Researcher: The target is a nucleotidyltransferase substrate binding protein like protein. Its site is a mostly helical surface with adjoining loops, and the binder is a nanobody.

Target sequence: MRDDSLRFQDIQSAIENIEKYSKCTRQEFMQNELLQVWVVHHLQMIGKAARGISSESRERLSSIPWPKIIGLRNILVHHYFSIDPEEIWRVLEMDIPKLKADLEKITASTNGKDK

Starting binder: EVQLVESGGGLVQPGGSLRLSCAASGRTSWFIAMAWYRQAPGKGRELVAGIMIVSRKEYADSVKGRFTISRDNAKNTLYLQMNSLRPEDTAVYYCAALASDDDYITLDDPEQYNYWGQGTLVTVSS

Structure prediction before any mutation:
């Protein structure tokens, strides 16, 4: 319970790290193995942090697809050799902005993190 | 409530083609995997093709090169394009979907899937 805010911060930090180097075209992403590894690493961090959020908080925030976020990390860990970089790009393009926006609503209602 | 509805089955001659569709409704944004299964008379269900999020598509060895799975996310529809059909492809074809946070999942375990369609019959006969 009291650790939920730390898990939300972990997710936000991982999103910020992804965005740090992913202002690029799809083609640039597909040609850059180091960027692909960087993004996959932080997607795993998001899923790990999401697993640590309490069931109460996940139920309150049920617009966020928690099972999918956690399942993404499990697939990245257990199915490493079948990961498709084009599908990772789709996650960056479509899913990460939605998650970011949803998390910003939470922190905006509490006047951000108090740091 | 999640619903999966298959369509596109029918009778076709050997060597012919069919395209199956699976229209999904409900909380489909939670799916981490979708698959086509088939069941011939007197046999168990077997994986035909599947998609996990962020993973490459998987196919049964017996259909590789002939069948193509795809998904249209805007329409929440899973497709199976079946080319070069053979009599042994005759079966009821089922759409399946998984929404789970389990540590380990596979596409070829029918017990893992939360949602199943009603099936559509494909008959390959001259």
């Amino acid at each position: 319970m009291r650790d939920d805010s730390l898990r939300f911060q972990d997710i936000q930090s991982a999103i910020e790290n992804i965005e740090k180097y992913s202002k690029c075209t799809r083609q640039e992403f597909m040609q850059n193995e180091l960027l692909q590894v960087w993004v996959v690493h932080h997607l795993q961090m998001i899923g790990k942090a999401a697993r640590g959020i309490s069931s109460e908080s996940r139920e309150r925030l049920s617009s966020i697809p928690w099972p999918k976020i956690i399942g993404l990390r499990n697939i990245l860990v257990h199915h490493y050799f079948s990961i498709d970089p084009e599908e990772i790009w789709r996650v960056l393009e479509m899913d990460i902005p939605k998650l970011k926006a949803d998390l910003e609503k939470i922190t905006a209602s509490t006047n951000g993190k108090d740091k | 409530e999640v619903q999966l509805v298959e369509s596109g089955g029918g009778l076709v001659q050997p060597g012919g083609s069919l395209r199956l569709s699976c229209a999904a409704s409900g909380r489909t944004s939670w799916f981490i995997a979708m698959a086509w299964y088939r069941q011939a008379p007197g046999k168990g269900r077997e994986l035909v093709a599947g998609i996990m999020i962020v993973s490459r598509k998987e196919y049964a060895d017996s259909v590789k090169g002939r069948f193509t799975i795809s998904r249209d996310n805007a329409k929440n529809t899973l497709y199976l394009q079946m080319n070069s059909l053979r009599p042994e492809d005759t079966a009821v074809y089922y759409c399946a979907a998984l929404a789970s946070d389990d540590d380990y999942i596979t596409l070829d375990d029918p017990e893992q899937y939360n949602y199943w369609g009603q099936g559509t019959l494909v008959t390959v006969s001259s």

Modeller: The structures and binding outcomes here are all computed, not measured. Numbering is sequential along each chain, without an antibody scheme. The binder's CDR1 lies by target P65 to K68, CDR2 covers L72, I75 and the region around S82, and CDR3 reaches R51, N74 and H78.

Researcher: Binder R56, in CDR2, hydrogen-bonds to the backbone of target S82 and I83 and rests against S82 and D84. Does R56→M impair binding?

Modeller: No, predicted binding is preserved, though the start remains the parent, the best design so far. Methionine loses the I83 bond but keeps the packing and the backbone-to-backbone bond with S82, which apparently suffice.

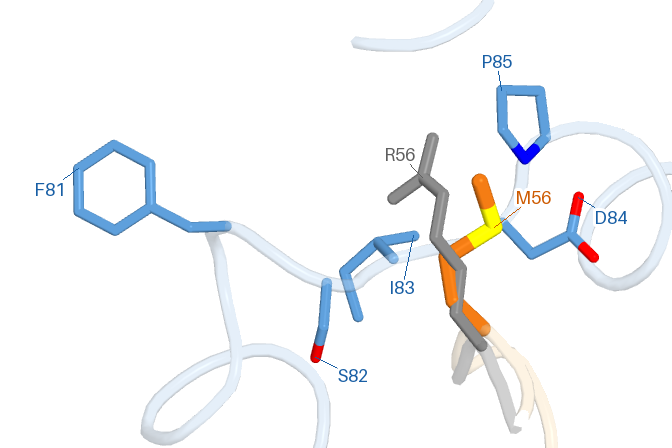
R56→M beside target F81 to P85, with the old side chain gray, the new one orange and target residues blue. Here and below, any dashes link polar atoms that lie close in one sampled model; only those that persist from model to model count as bonds in the text.

Researcher: In CDR3, I105 lies against target I75, and its backbone bonds to H79. Would I105→L be worth keeping?

Modeller: No, predicted binding declines. The design has no reliable pose, so a preference for isoleucine's branching is only a guess.

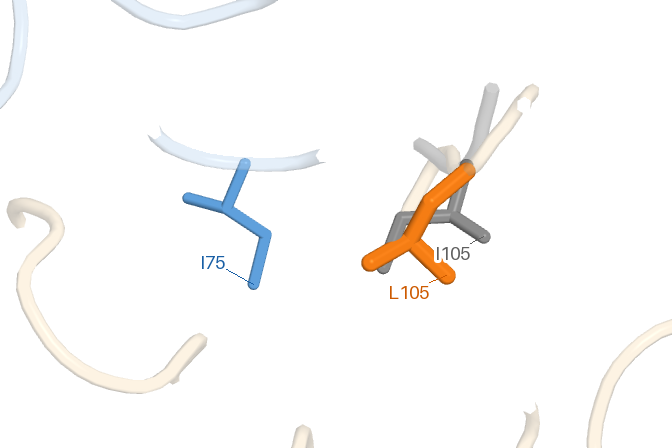
I105→L beside target I75.

Researcher: Back at the binder arginine contacting target S82 to D84, does R56→T strengthen binding?

Modeller: No, modelled binding stays about the same, and the parent stands. Threonine retains only the backbone bond to S82, suggesting that a long side chain is dispensable in this parent.

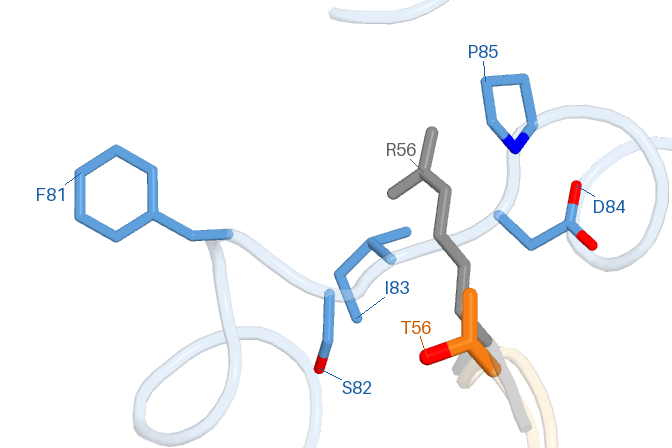
R56→T beside target F81 to P85.

Researcher: S29, in CDR1, only grazes target P65 and K68. Does S29→D make a better or a worse binder?

Modeller: A better one by prediction, and it becomes the parent. Aspartate merely brushes target S63, P65 and K68, but binder R27 gains a hydrogen bond to the S62 backbone. The benefit may come from how the loop settles.

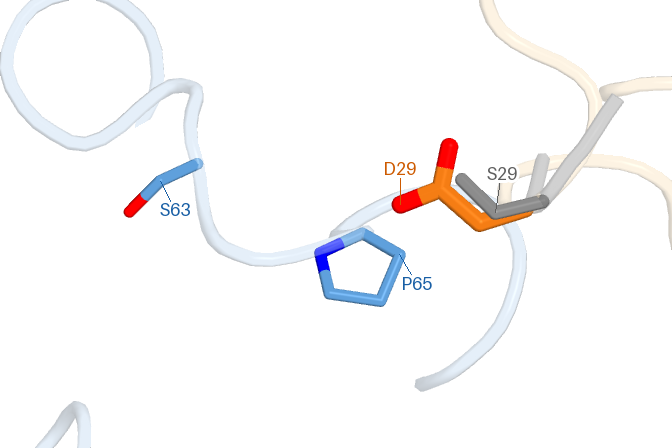
S29→D near target S63 and P65.

Researcher: In this parent, CDR1's R27 bonds to the target backbone at S62 and S63. Is binding impaired by R27→W?

Modeller: Yes, severely in the prediction, and no dependable pose emerges. A rigid indole probably cannot reproduce arginine's flexible reach toward backbone carbonyls.

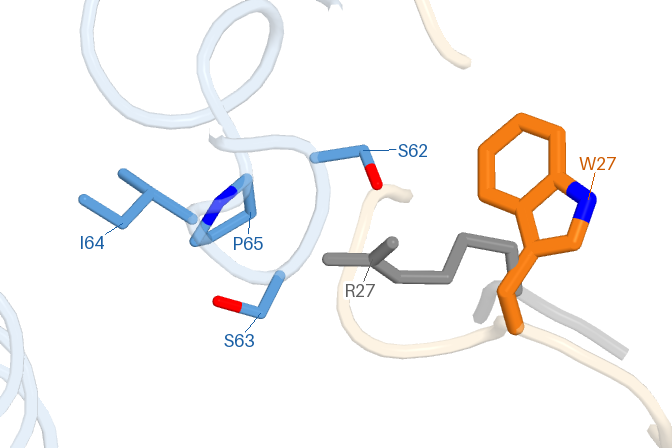
R27→W beside target S62 to P65.

Researcher: D103, in CDR3, forms a salt bridge with target R51, and its backbone bonds to H78. Would D103→E be worth adopting?

Modeller: Yes, predicted binding improves, and the edit is carried forward. Glutamate bridges both target R51 and R73, while hydrogen-bonding to H78 and packing against it. Its extra methylene likely brings the charge within reach of both arginines.

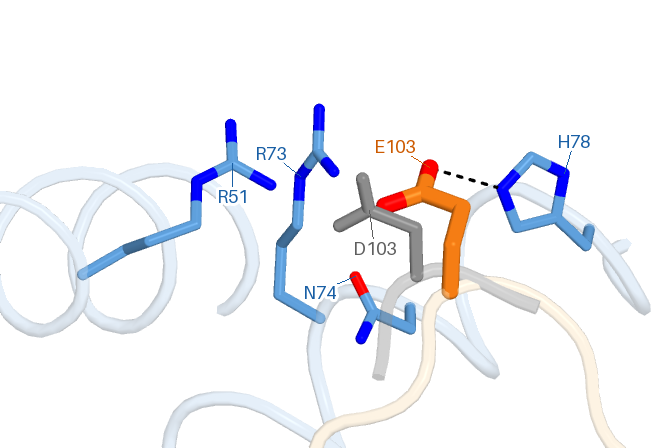
D103→E among target R51, R73, N74 and H78.

Researcher: Does E103→T, replacing that partner of target R51, R73 and H78, strengthen binding?

Modeller: No, computed binding gets much weaker. Threonine just skims target N74. Short and neutral, it presumably cannot replace the salt bridges.

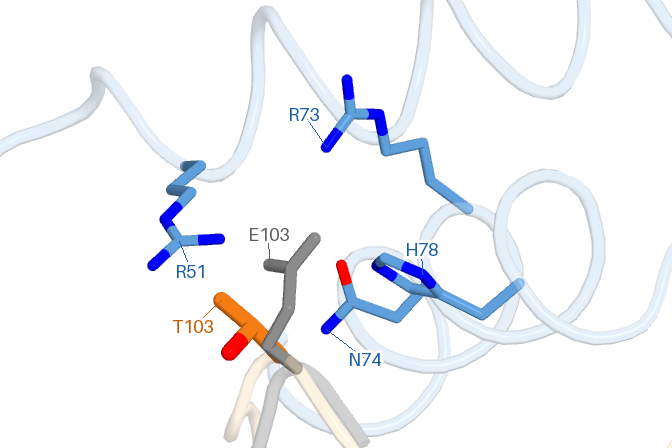
E103→T among target R51, R73, N74 and H78.

Researcher: And E103→G, at the same glutamate engaging those arginines and H78: better or worse?

Modeller: Far worse, as modelled. Glycine makes only a backbone bond to target N74. Binder Y104 gains packing with target H79, while binder D101 loses it with I70. The missing carboxylate is again the likely cause, perhaps compounded by a looser loop.

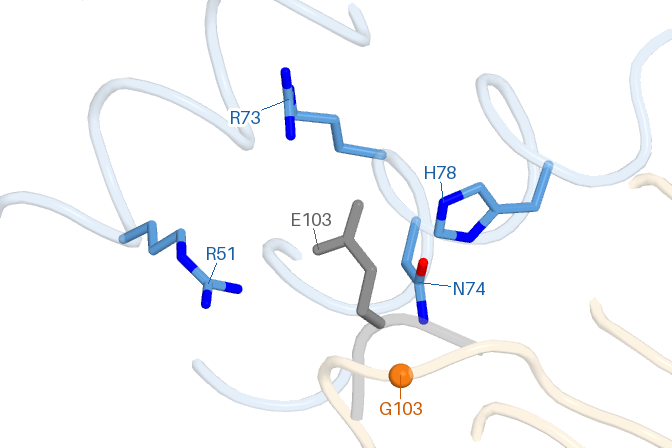
E103→G among target R51, R73, N74 and H78.

Researcher: CDR1's F31 hardly meets target K68, while CDR2's S55 hydrogen-bonds to S82, including its backbone. Do F31→I and S55→A together impair binding?

Modeller: Not at all; predicted binding is enhanced, and both edits enter the parent. I31 remains marginal at K68, and A55 trades the hydrogen bonds for packing against S82. Binder D29 now rests on target P65, and binder R56 gains packing with D84. The loops may fit more snugly, but neither edit can be credited alone.

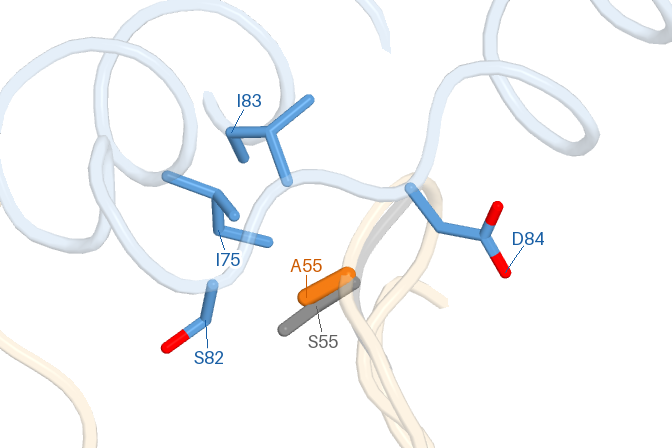
S55→A near target I75, S82, I83 and D84.

Researcher: Binder R27 now bonds to the backbone of target S62 alone. Would R27→S be worth keeping?

Modeller: No, expected binding declines sharply. Serine makes no lasting target contact, and binder D29 loses its packing on P65. Taken with tryptophan, this suggests that arginine's reach, and possibly its charge, anchors CDR1.

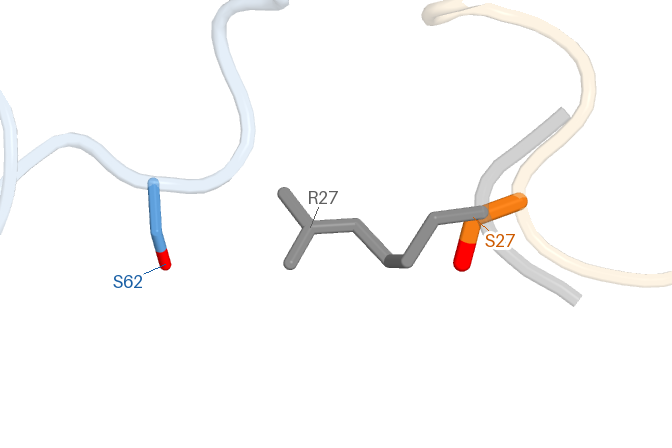
R27→S near target S62.

Researcher: V54, in CDR2, nestles among target L72, L76, E87 and I88, and pairs its backbone with that of D84. Does V54→F strengthen binding?

Modeller: No, predicted binding gets far weaker. There is no trustworthy pose, but the ring is plausibly too large for a hollow that valine already fills.

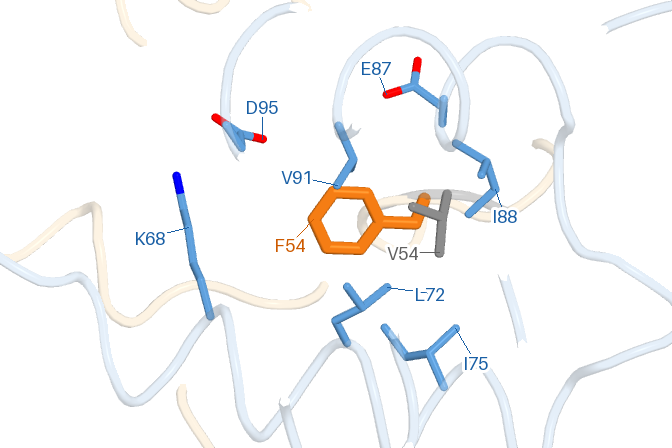
V54→F near target L72, I75, E87, I88 and V91.

Researcher: Binder R56 currently bonds to the backbone of target F81, S82 and I83 and leans on D84. In CDR3, the D102 backbone bonds to target N74. Do R56→H and D102→N make a better or a worse binder?

Modeller: A worse one, by prediction. Histidine bonds to S82 and packs against S82 and D84, but misses F81 and I83. N102 keeps the N74 bond. Binder D29 and A55 lose their packing on target P65 and S82, respectively. Either the altered CDR2 contacts or the lost CDR3 charge could be responsible.

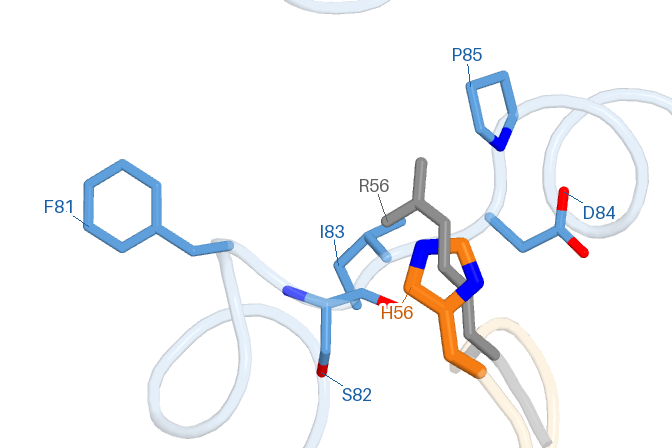
R56→H beside target F81 to P85.

Researcher: CDR3's D101 sits against target I70, with a backbone bond to N74. Is binding impaired by D101→N?

Modeller: Yes, modelled binding is impaired. Both contacts persist, so they do not explain it. Negative charge may matter near the target's arginines even without a salt bridge.

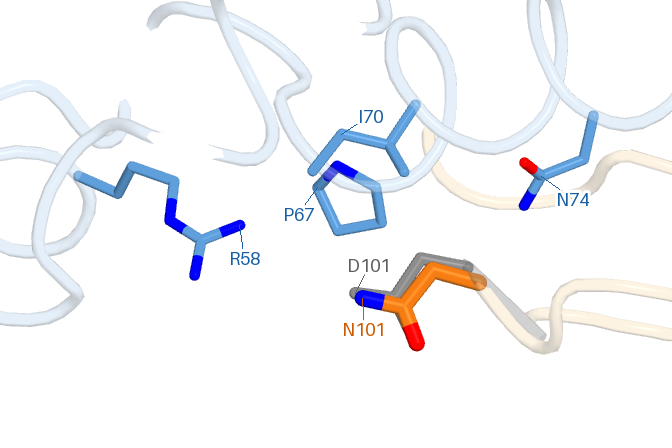
D101→N near target R58, P67, I70 and N74.

Researcher: The parent still has R56 along the target backbone from F81 to I83 and against D84. Would R56→E be worth adopting?

Modeller: No, predicted binding falls steeply. Glutamate keeps the S82 backbone bond and packs against S82 and D84, but the F81 and I83 bonds go, as does binder A55's packing. Since neutral methionine and threonine are tolerated, albeit in an earlier parent, repulsion from target D84 is a likely cause.

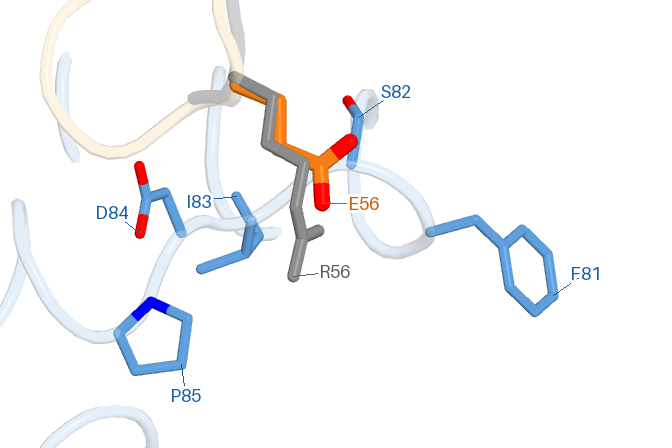
R56→E beside target F81 to P85.

Researcher: I53, in CDR2, presses against target K68, L72 and I75. Does I53→K strengthen binding?

Modeller: No, computed binding is much weaker, and the pose is uncertain. Lysine would probably bury a charge against nonpolar residues, close to the like charge of K68.

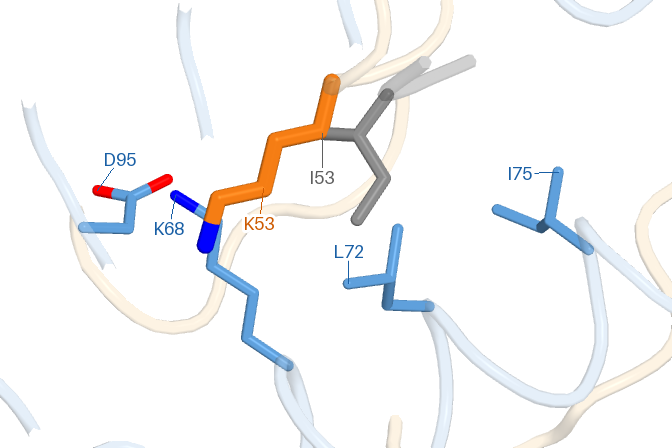
I53→K, laid onto the parent's pose, near target K68, L72, I75 and D95.

Researcher: CDR1's D29 rests on target P65. Is the binder better or worse with D29→E?

Modeller: Worse, as predicted. Glutamate only brushes P65 and K68. The charge is unchanged, so the shorter aspartate seems to fit this spot better.

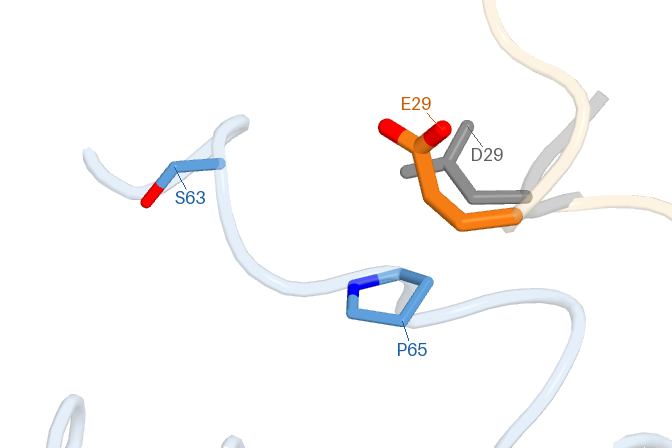
D29→E near target S63 and P65.

Researcher: I31, also in CDR1, has only glancing contact with target K68. Does I31→N impair binding?

Modeller: Yes, predicted binding suffers. Asparagine touches K68 just as lightly, but binder D29 and I32 lose their packing on target P65 and G71, respectively. A nonpolar residue here may help shape the loop for its neighbours.

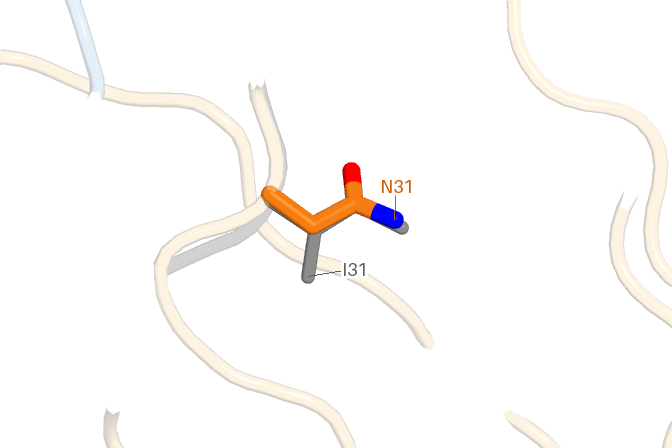
I31→N, with no target residue close enough to be drawn.

Researcher: Which design ranks highest overall?

Modeller: The one carrying S29→D, F31→I, S55→A and D103→E. Its predicted binding is far better than the start's, with moderate confidence in the modelled interface.

Final binder: EVQLVESGGGLVQPGGSLRLSCAASGRTDWIIAMAWYRQAPGKGRELVAGIMIVARKEYADSVKGRFTISRDNAKNTLYLQMNSLRPEDTAVYYCAALASDDEYITLDDPEQYNYWGQGTLVTVSS

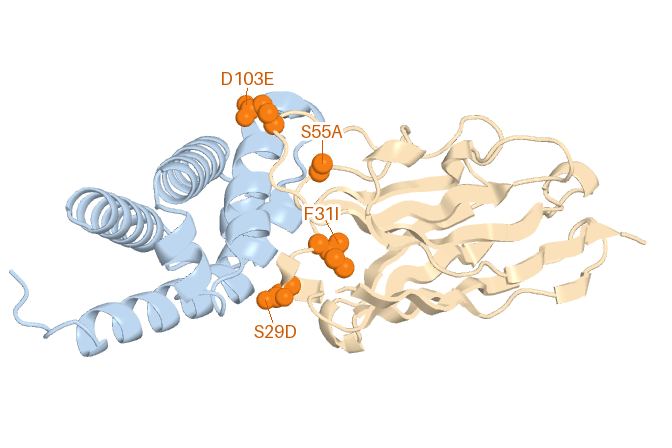
The whole final complex, with the target pale blue, the binder pale orange and side chains that differ from the start as orange spheres.

Researcher: What does this target want from a binder?

Modeller: The predictions favor a closely fitted nonpolar centre, with binder I32, M52, I53, V54 and I105 covering the patch around target L72 and I75. Binder W30 and Y104 flank it on the target's prolines and H78, though neither is varied here. In CDR3, they favor a long acidic side chain at 103 to reach target R51 and R73, and aspartate at 101. In CDR1, they favor arginine at 27 for the target's S62 backbone, aspartate at 29 and a nonpolar residue at 31. Alanine at 55 is supported only together with isoleucine at 31.

Binder position 56 keeps its backbone bond to target S82 in every variant and accepts methionine or threonine in the starting design, but glutamate is strongly disfavored in the later parent. The predictions also argue against lysine at 53, a bulky ring at 54, leucine at 105, and giving up the long charged side chains at 27 and 103.